# Recognizing a mixed polar and nonpolar surface on phosphoribosylpyrophosphate synthetase

A surface that mixes hydrocarbon with charge poses a double problem: a binder must cover the nonpolar patches closely while finding partners for the polar groups it takes out of water. This site, on a phosphoribosylpyrophosphate synthetase sequence from Saprospiraceae, presented such a mixture across helices, strands and loops. The binder was a 76-residue helical miniprotein.

Target sequence: MILDKYDTLMVAVDDLTAKGYTDTFKARKQVVEALYAKQEFDPEDLRIVKTYRFDGMTNPSDDVELFAIMANDGTMGTLVHSYGAEEDQNADMIKKIKFA

Starting binder: MNIEEIKEIKDLFLEENPDQREEAKEFLEELIDAKESGKFSKKKAEELFRKFIRGFRGDRKYILMALFRRLIKVLQ

The two are predicted to dock like this:
Amino acid sequence: MILDKYDTLMVAVDDLTAKGYTDTFKARKQVVEALYAKQEFDPEDLRIVKTYRFDGMTNPSDDVELFAIMANDGTMGTLVHSYGAEEDQNADMIKKIKFA
Amino acid sequence: MNIEEIKEIKDLFLEENPDQREEAKEFLEELIDAKESGKFSKKKAEELFRKFIRGFRGDRKYILMALFRRLIKVLQ
């Protein structure tokens, strides 16, 4: 039901939200947090349903990836990560999340 | 208007801005003022967000974008 491609990051986030991916995930050093549910997950309890790549919003040399994620408890949301800047999310934690 | 959902999103938005809390508050207040005065539009909201987000770097920028997209959906 979710699309293979989107024109822009914002369009993708809007459509995924409309399709039930309403939470926002943040990868911390030891857990992945669902910001709306206020729940912490081990990466093994999450699955990547689909990924999308975009150029950065303000710096086109930034490589941005959007992940549609489903948790074992049914929580669904998105995680956005820029490979050129890792200031707020733990990239190693993101790598631990398996594909569905 | 779902006041509880708006408050939840505002609180998350502020929590993600510990160093720029005052700027985030000003942005959120301007959005809400536009809605309350009947001057809200998606185009105006996106313009305000673009101005606000210009000072951010890295993944925080994209986390805030995701929160913003949900906020404007609720405000519409």

At the outset, the binder's first helix lay against target Leu35 and Tyr36 and formed a salt bridge with target Lys26. Its fourth helix covered target Leu9, Met10, Val13, Val64 and Val80, with polar contacts at either end. All structures here were modeled, so every effect on binding should be read as a prediction rather than a measurement. Each round mutated the best design so far, called the reference, and was compared with it.

## 1. L12I and A66I

Together, L12I and A66I were predicted to improve binding greatly. Binder Ile12 touched target Leu35 and Tyr36, as leucine had. In the fourth helix, Ala66 had only grazed target Val13 and Thr24, whereas Ile66 nestled against target Val13 and Val80, plausibly filling a nonpolar gap. New salt bridges joined binder Glu16 to target Arg28 and binder Lys73 to target Asp14, although some other contacts lapsed. Neither mutation could be credited alone, and both entered the reference.

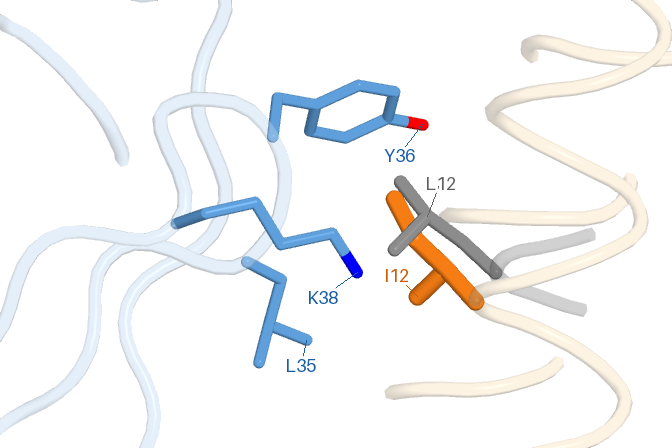
L12I beside target Leu35, Tyr36 and Lys38, with the old side chain gray, the new one orange and target residues blue. In every panel, a dashed line is a polar contact in that particular model; the discussion ignores those that don't recur across predictions.

## 2. E16R

E16R made the binder far less likely to bind, by the model. Glu16, in the first helix, had paired with target Lys26 and Arg28 despite the nearby negative charge of target Asp88. The variant could not be placed reliably, but arginine presumably turned those attractions into repulsion. Glutamate stayed.

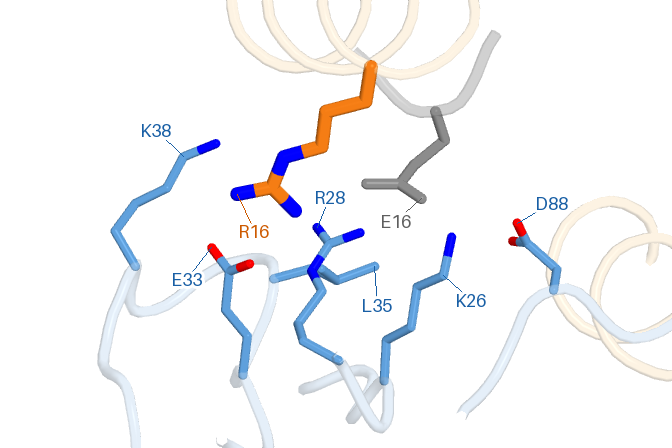
E16R laid onto the earlier design's pose, near target Lys26, Arg28 and Asp88.

## 3. I12R and Y62W

The pairing of I12R with Y62W was computed to be highly unfavorable. Binder Ile12 had rested against target Leu35 and Tyr36, and binder Tyr62 against target Leu9, Val64, Val80 and Ser82. No dependable arrangement emerged for the variant. A charge on the first patch or a larger ring on the second could have been responsible, and both were discarded.

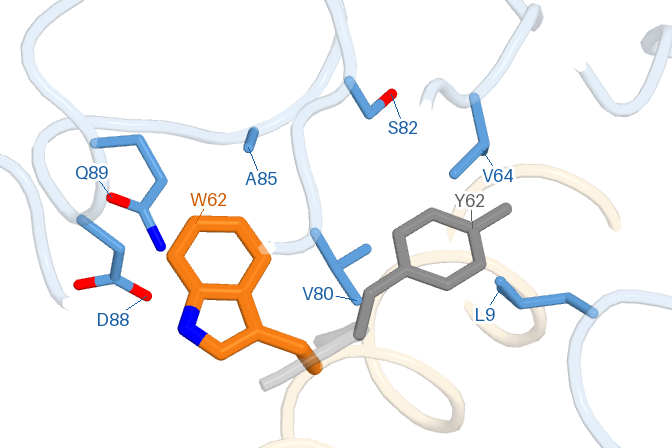
Y62W among target Leu9, Val64, Val80 and Ser82.

## 4. E16P and M65I

Combining E16P and M65I was predicted to be severely damaging. Binder Pro16 merely brushed target Lys26 and Asp88, forfeiting glutamate's salt bridges, while binder Ile65 preserved methionine's contact with target Met10. Lost charge pairing and proline's tendency to disrupt helices made position 16 the likelier cause, though it was not isolated. The reference stood.

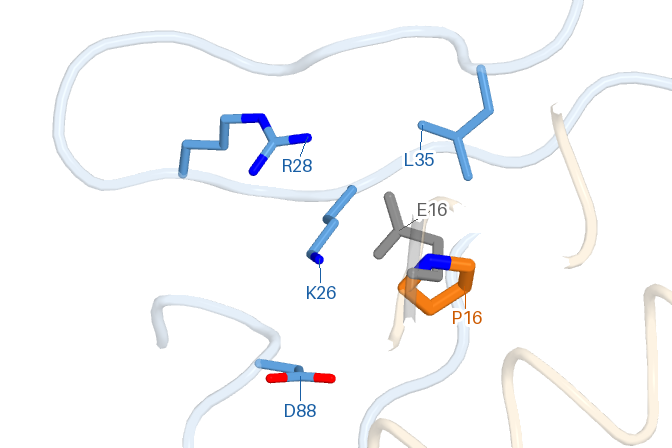
E16P near target Lys26, Arg28, Leu35 and Asp88.

## 5. I63Q and R69H

With I63Q and R69H, the design was less likely to bind, by the model. Binder Ile63 had fitted against target Lys26 and Gln89; glutamine only skimmed these and their neighbors. Binder His69 still touched target Met10 but replaced arginine's salt bridge to target Asp14 with a hydrogen bond. Looser packing and weaker charge pairing may each have contributed. Neither mutation was kept.

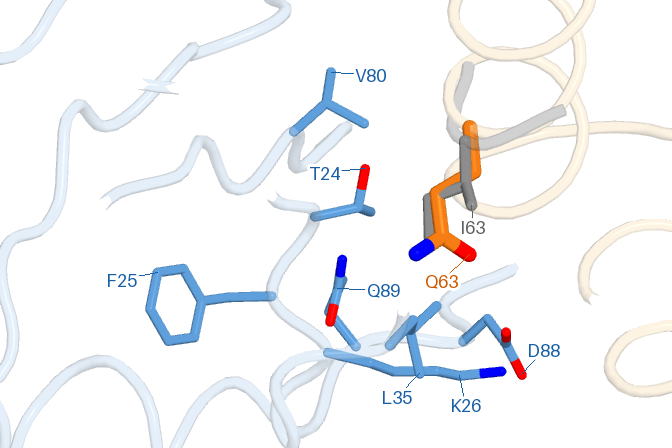
I63Q surrounded by target Thr24, Lys26, Val80 and Gln89.

## 6. R60H and R70N

R60H together with R70N was predicted to impair binding sharply. Binder Arg60 had formed a salt bridge with target Asp88, while binder Arg70 had hydrogen-bonded to the backbone of target Thr22 and leaned on target Tyr36. The variant's placement was uncertain, but shorter, largely neutral side chains probably lacked the reach or charge for these tasks. Both arginines remained.

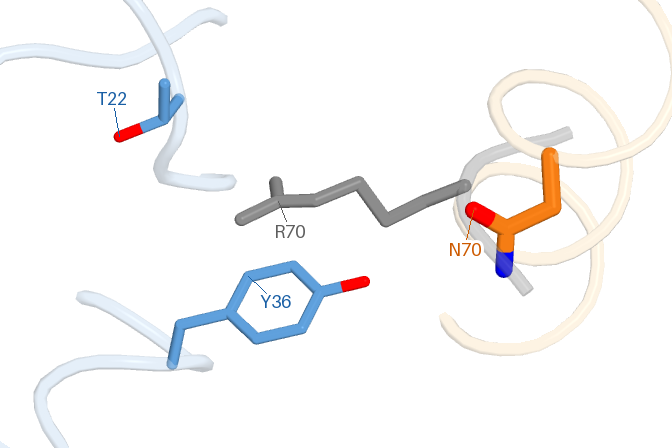
R70N near target Thr22 and Tyr36.

## 7. I63F

I63F was computed to be strongly unfavorable. The ring touched target Thr24, Lys26 and Leu35 but gave up isoleucine's contact with target Gln89. Binder Asp59 also rearranged its hydrogen bonds, and binder Arg70 left target Tyr36. This suggested that shape mattered more here than added nonpolar area, and isoleucine was retained.

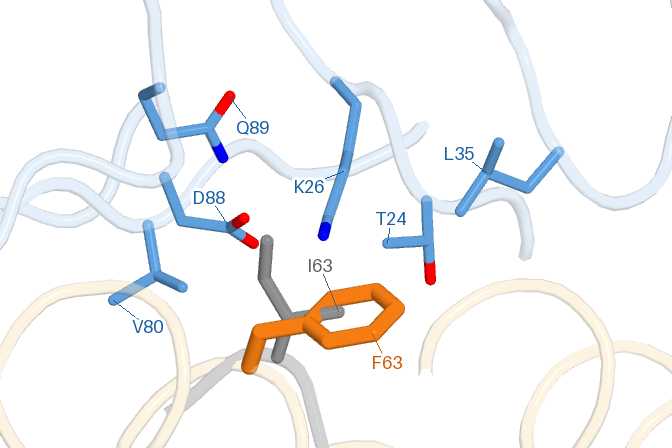
I63F among target Thr24, Lys26, Leu35 and Gln89.

## 8. I9T

The model made I9T much less likely to bind. Binder Ile9, in the first helix, had lain against target Tyr36; threonine kept that contact and added a hydrogen bond to it. The new bond may not have repaid the cost of stripping water from a hydroxyl and losing hydrocarbon surface. The mutation was dropped.

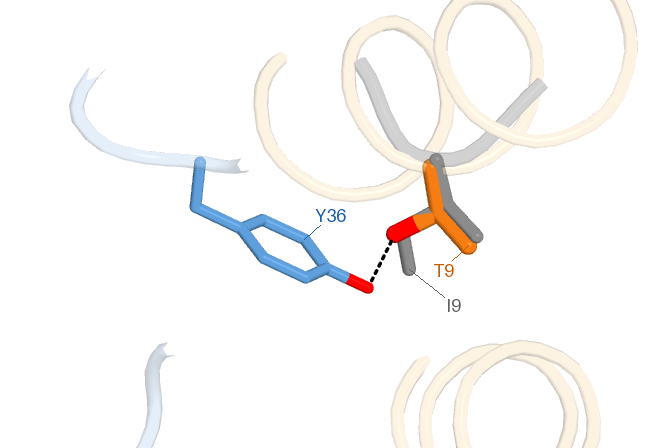
I9T beside target Tyr36.

## 9. E15L

E15L was predicted to impair binding. Binder Glu15 had formed a salt bridge with target Lys38, whereas leucine found no lasting partner on the target. A useful charge pair had apparently been surrendered without any packing in return, and the reference kept glutamate.

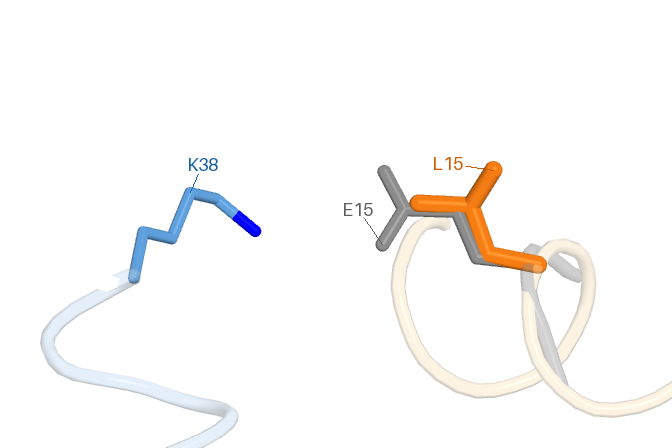
E15L near target Lys38.

## 10. I63Q and K73R

Joint mutation to give I63Q and K73R was predicted to be very damaging. Binder Gln63 touched target Val80 instead of Lys26 and Gln89. Binder Arg73 lay against target Thr17, abandoning lysine's salt bridge with target Asp14, so conserving a charge did not conserve its pairing. The outcome was worse than in round 5, but the accompanying mutations differed and blame could not be apportioned. Neither was adopted.

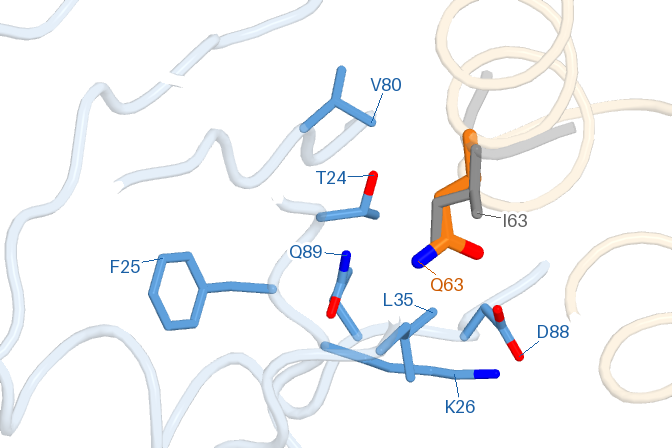
I63Q near target Lys26, Val80 and Gln89.

## 11. L67Y

A large loss in predicted binding followed L67Y. Binder Leu67 had rested on target Tyr36; tyrosine instead contacted target Thr24 and hydrogen-bonded to it. Binder Ile9 also lost target Tyr36, and binder Ile63 lost target Lys26. The larger ring seemed to have unsettled the surrounding fit, and leucine stayed.

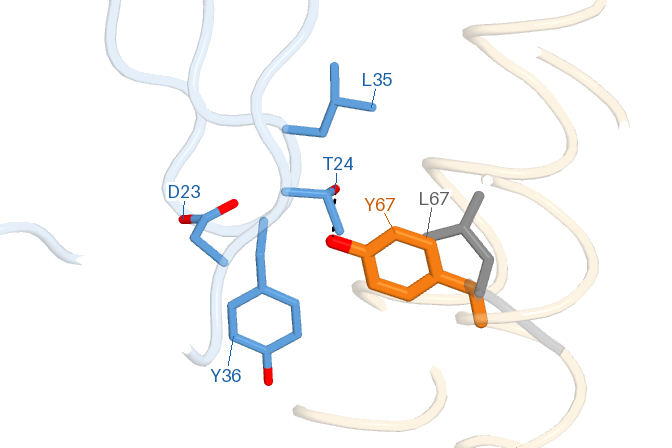
L67Y among target Asp23, Thr24, Leu35 and Tyr36.

## 12. F27M

F27M was predicted to be advantageous. Position 27 lay in the binder's second helix, where neither phenylalanine nor methionine maintained contact with the target. The interface therefore offered no explanation, although a flexible methionine might have suited the binder's own fold. This variant became the reference.

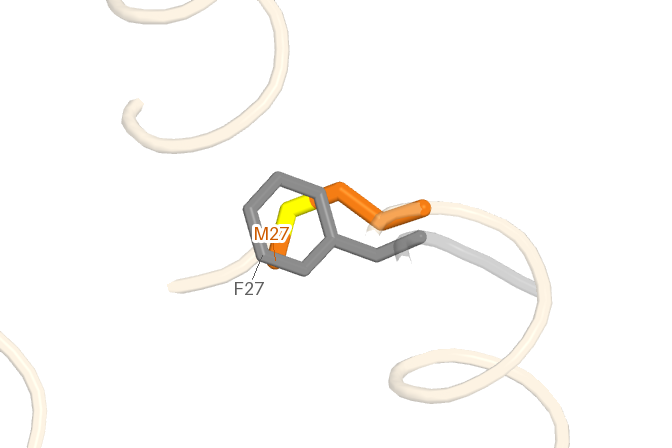
F27M, with no target residue close enough to be drawn.

## 13. D59T and I63T

The combination of D59T and I63T was computed to be deeply unfavorable. Binder Asp59 had hydrogen-bonded to target His81, Gln89 and the backbone of Ser82; Thr59 touched target Glu87 instead. Binder Thr63 only grazed target Lys26, Gln89 and nearby residues. A polar network and a close fit had disappeared together, leaving their separate costs unknown. Both mutations were rejected.

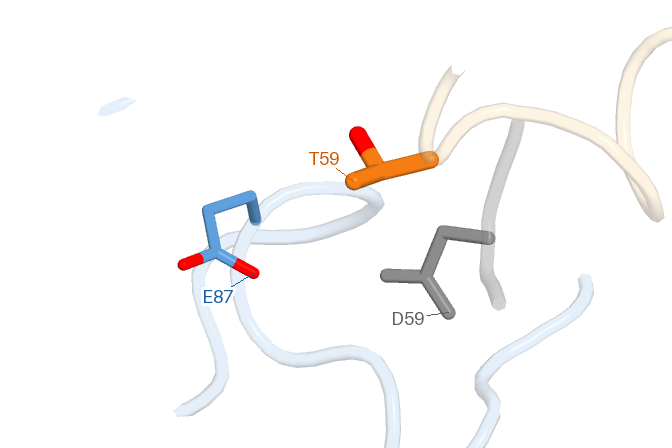
D59T near target Glu87, with the old binder laid onto the new pose.

## 14. I9T

Applied to the reference containing Met27, I9T was again predicted to impair binding severely. Threonine once more touched and hydrogen-bonded to target Tyr36, while binder Asp59 and Ile63 loosened their hold on target Gln89. The repetition supported a preference for hydrocarbon at binder position 9, where isoleucine remained.

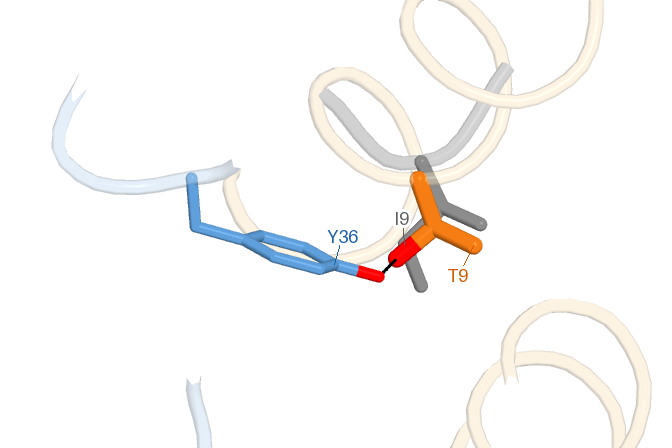
I9T next to target Tyr36.

## 15. R60N

R60N left the design far less likely to bind, by the model. Asparagine scarcely reached target Lys26 and Asp88, and arginine's salt bridge to Asp88 vanished. Neighboring binder Asp59 also lost target His81. Consistent with round 6, a long, positive side chain appeared to secure this end of the fourth helix, and it was retained.

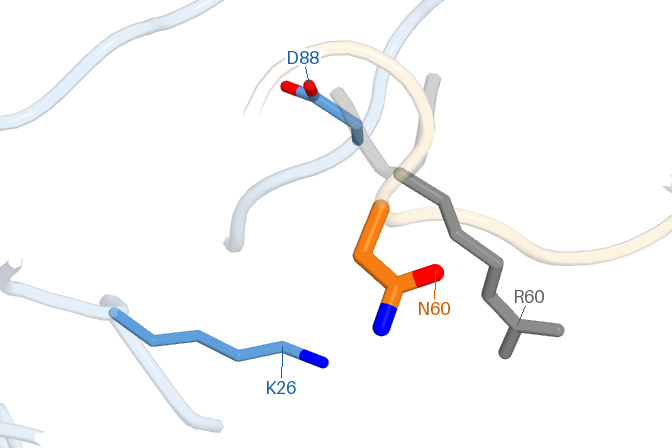
R60N near target Lys26 and Asp88.

## 16. I9T and Y62L

I9T combined with Y62L was predicted to be highly damaging. Binder Thr9 again hydrogen-bonded to target Tyr36. Binder Leu62 kept tyrosine's contacts with target Val64, Val80 and Ser82 but no longer reached target Leu9. Because I9T alone had been so costly, the effect of leucine remained unresolved. The reference was unchanged.

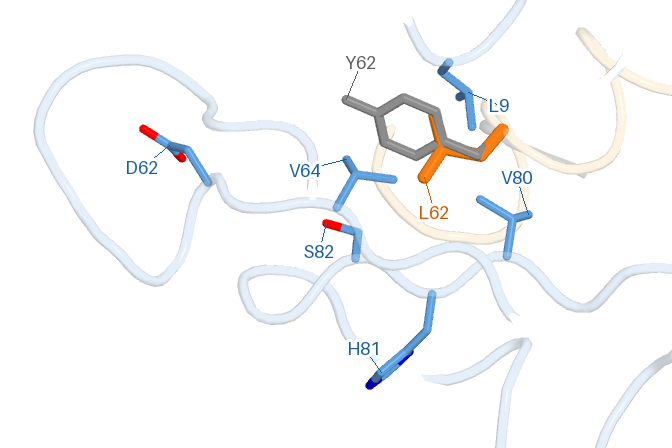
Y62L among target Leu9, Val64, Val80 and Ser82.

## 17. I63P

For I63P, the computed effect was strongly unfavorable. The model gave no trustworthy placement to compare with isoleucine's fit against target Lys26 and Gln89. Proline, which lacks a backbone amide hydrogen, may have distorted the fourth helix as well as altering that fit. It was not carried forward.

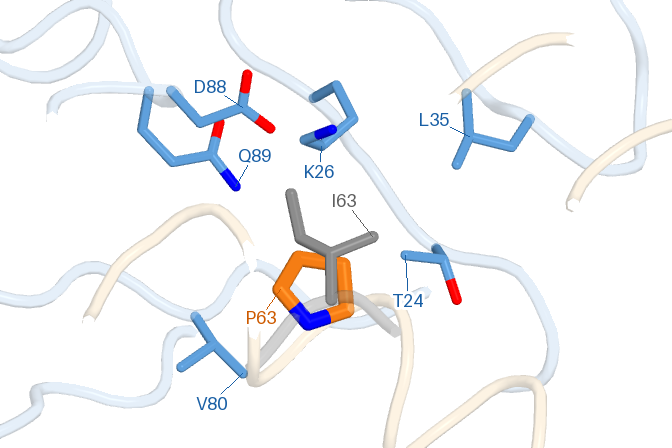
I63P near target Thr24, Lys26, Val80 and Gln89.

## 18. D59V

D59V was predicted to impair binding greatly. Valine touched target Val80, His81, Ser82 and Gln89, but its side chain could form none of aspartate's hydrogen bonds. Binder Tyr62 also lost target Ser82, and binder Ile63 lost target Gln89. As round 13 had suggested, this position seemed to need a carboxylate's bonding pattern, and aspartate stayed.

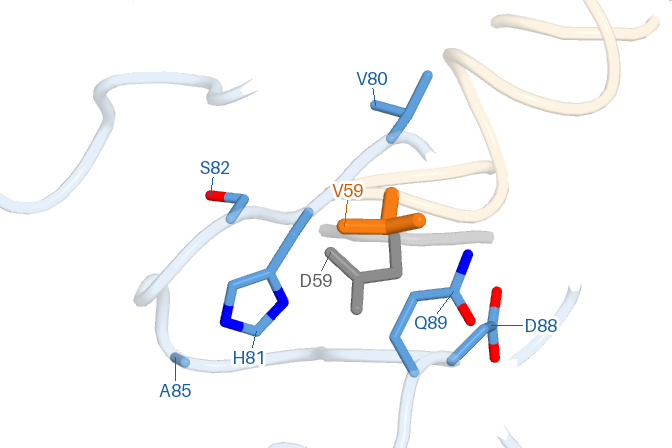
D59V beside target Val80, His81, Ser82 and Gln89.

## What the predictions favored

The best design was that of round 12, carrying L12I, F27M and A66I. It had a confidently modeled interface and was predicted to be far more likely to bind than the starting binder.

Final binder: MNIEEIKEIKDIFLEENPDQREEAKEMLEELIDAKESGKFSKKKAEELFRKFIRGFRGDRKYILMILFRRLIKVLQ

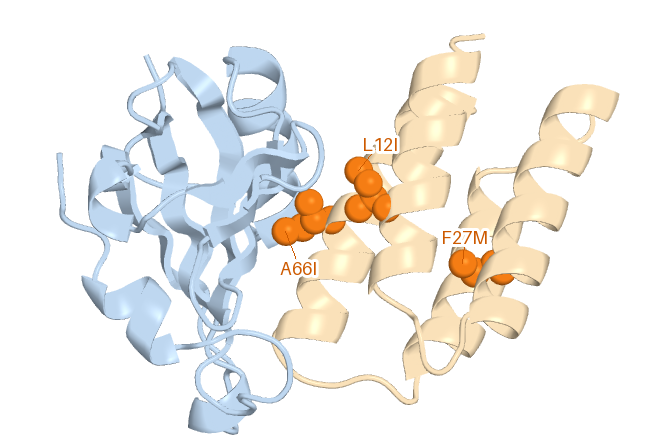
The final complex, with the target pale blue, the binder pale orange and side chains that differ from the start shown as orange spheres.

The predictions favored aliphatic side chains at binder positions 9, 12 and 67 around target Tyr36, at 63 against target Lys26 and Gln89, and at 66 over target Val13 and Val80. Binder Tyr62 covered the adjoining nonpolar patch, and methionine was preferred at 27, away from the interface.

Around this packing, they favored binder Asp59 for target His81, Ser82 and Gln89, binder Glu15 and Glu16 for target Lys38, Lys26 and Arg28, and binder Arg60 for target Asp88. Binder Arg69 and Lys73 paired with target Asp14, and binder Arg70 reached target Thr22, although these, like positions 12, 62 and 66, were changed only in combination.

The predictions argued against reversing or removing paired charges, putting proline in the contacting helices, and enlarging binder positions 63 or 67 to aromatic rings. They also disfavored trading a close nonpolar fit for a new hydrogen bond, or the hydrogen bonds of binder Asp59 for nonpolar contact.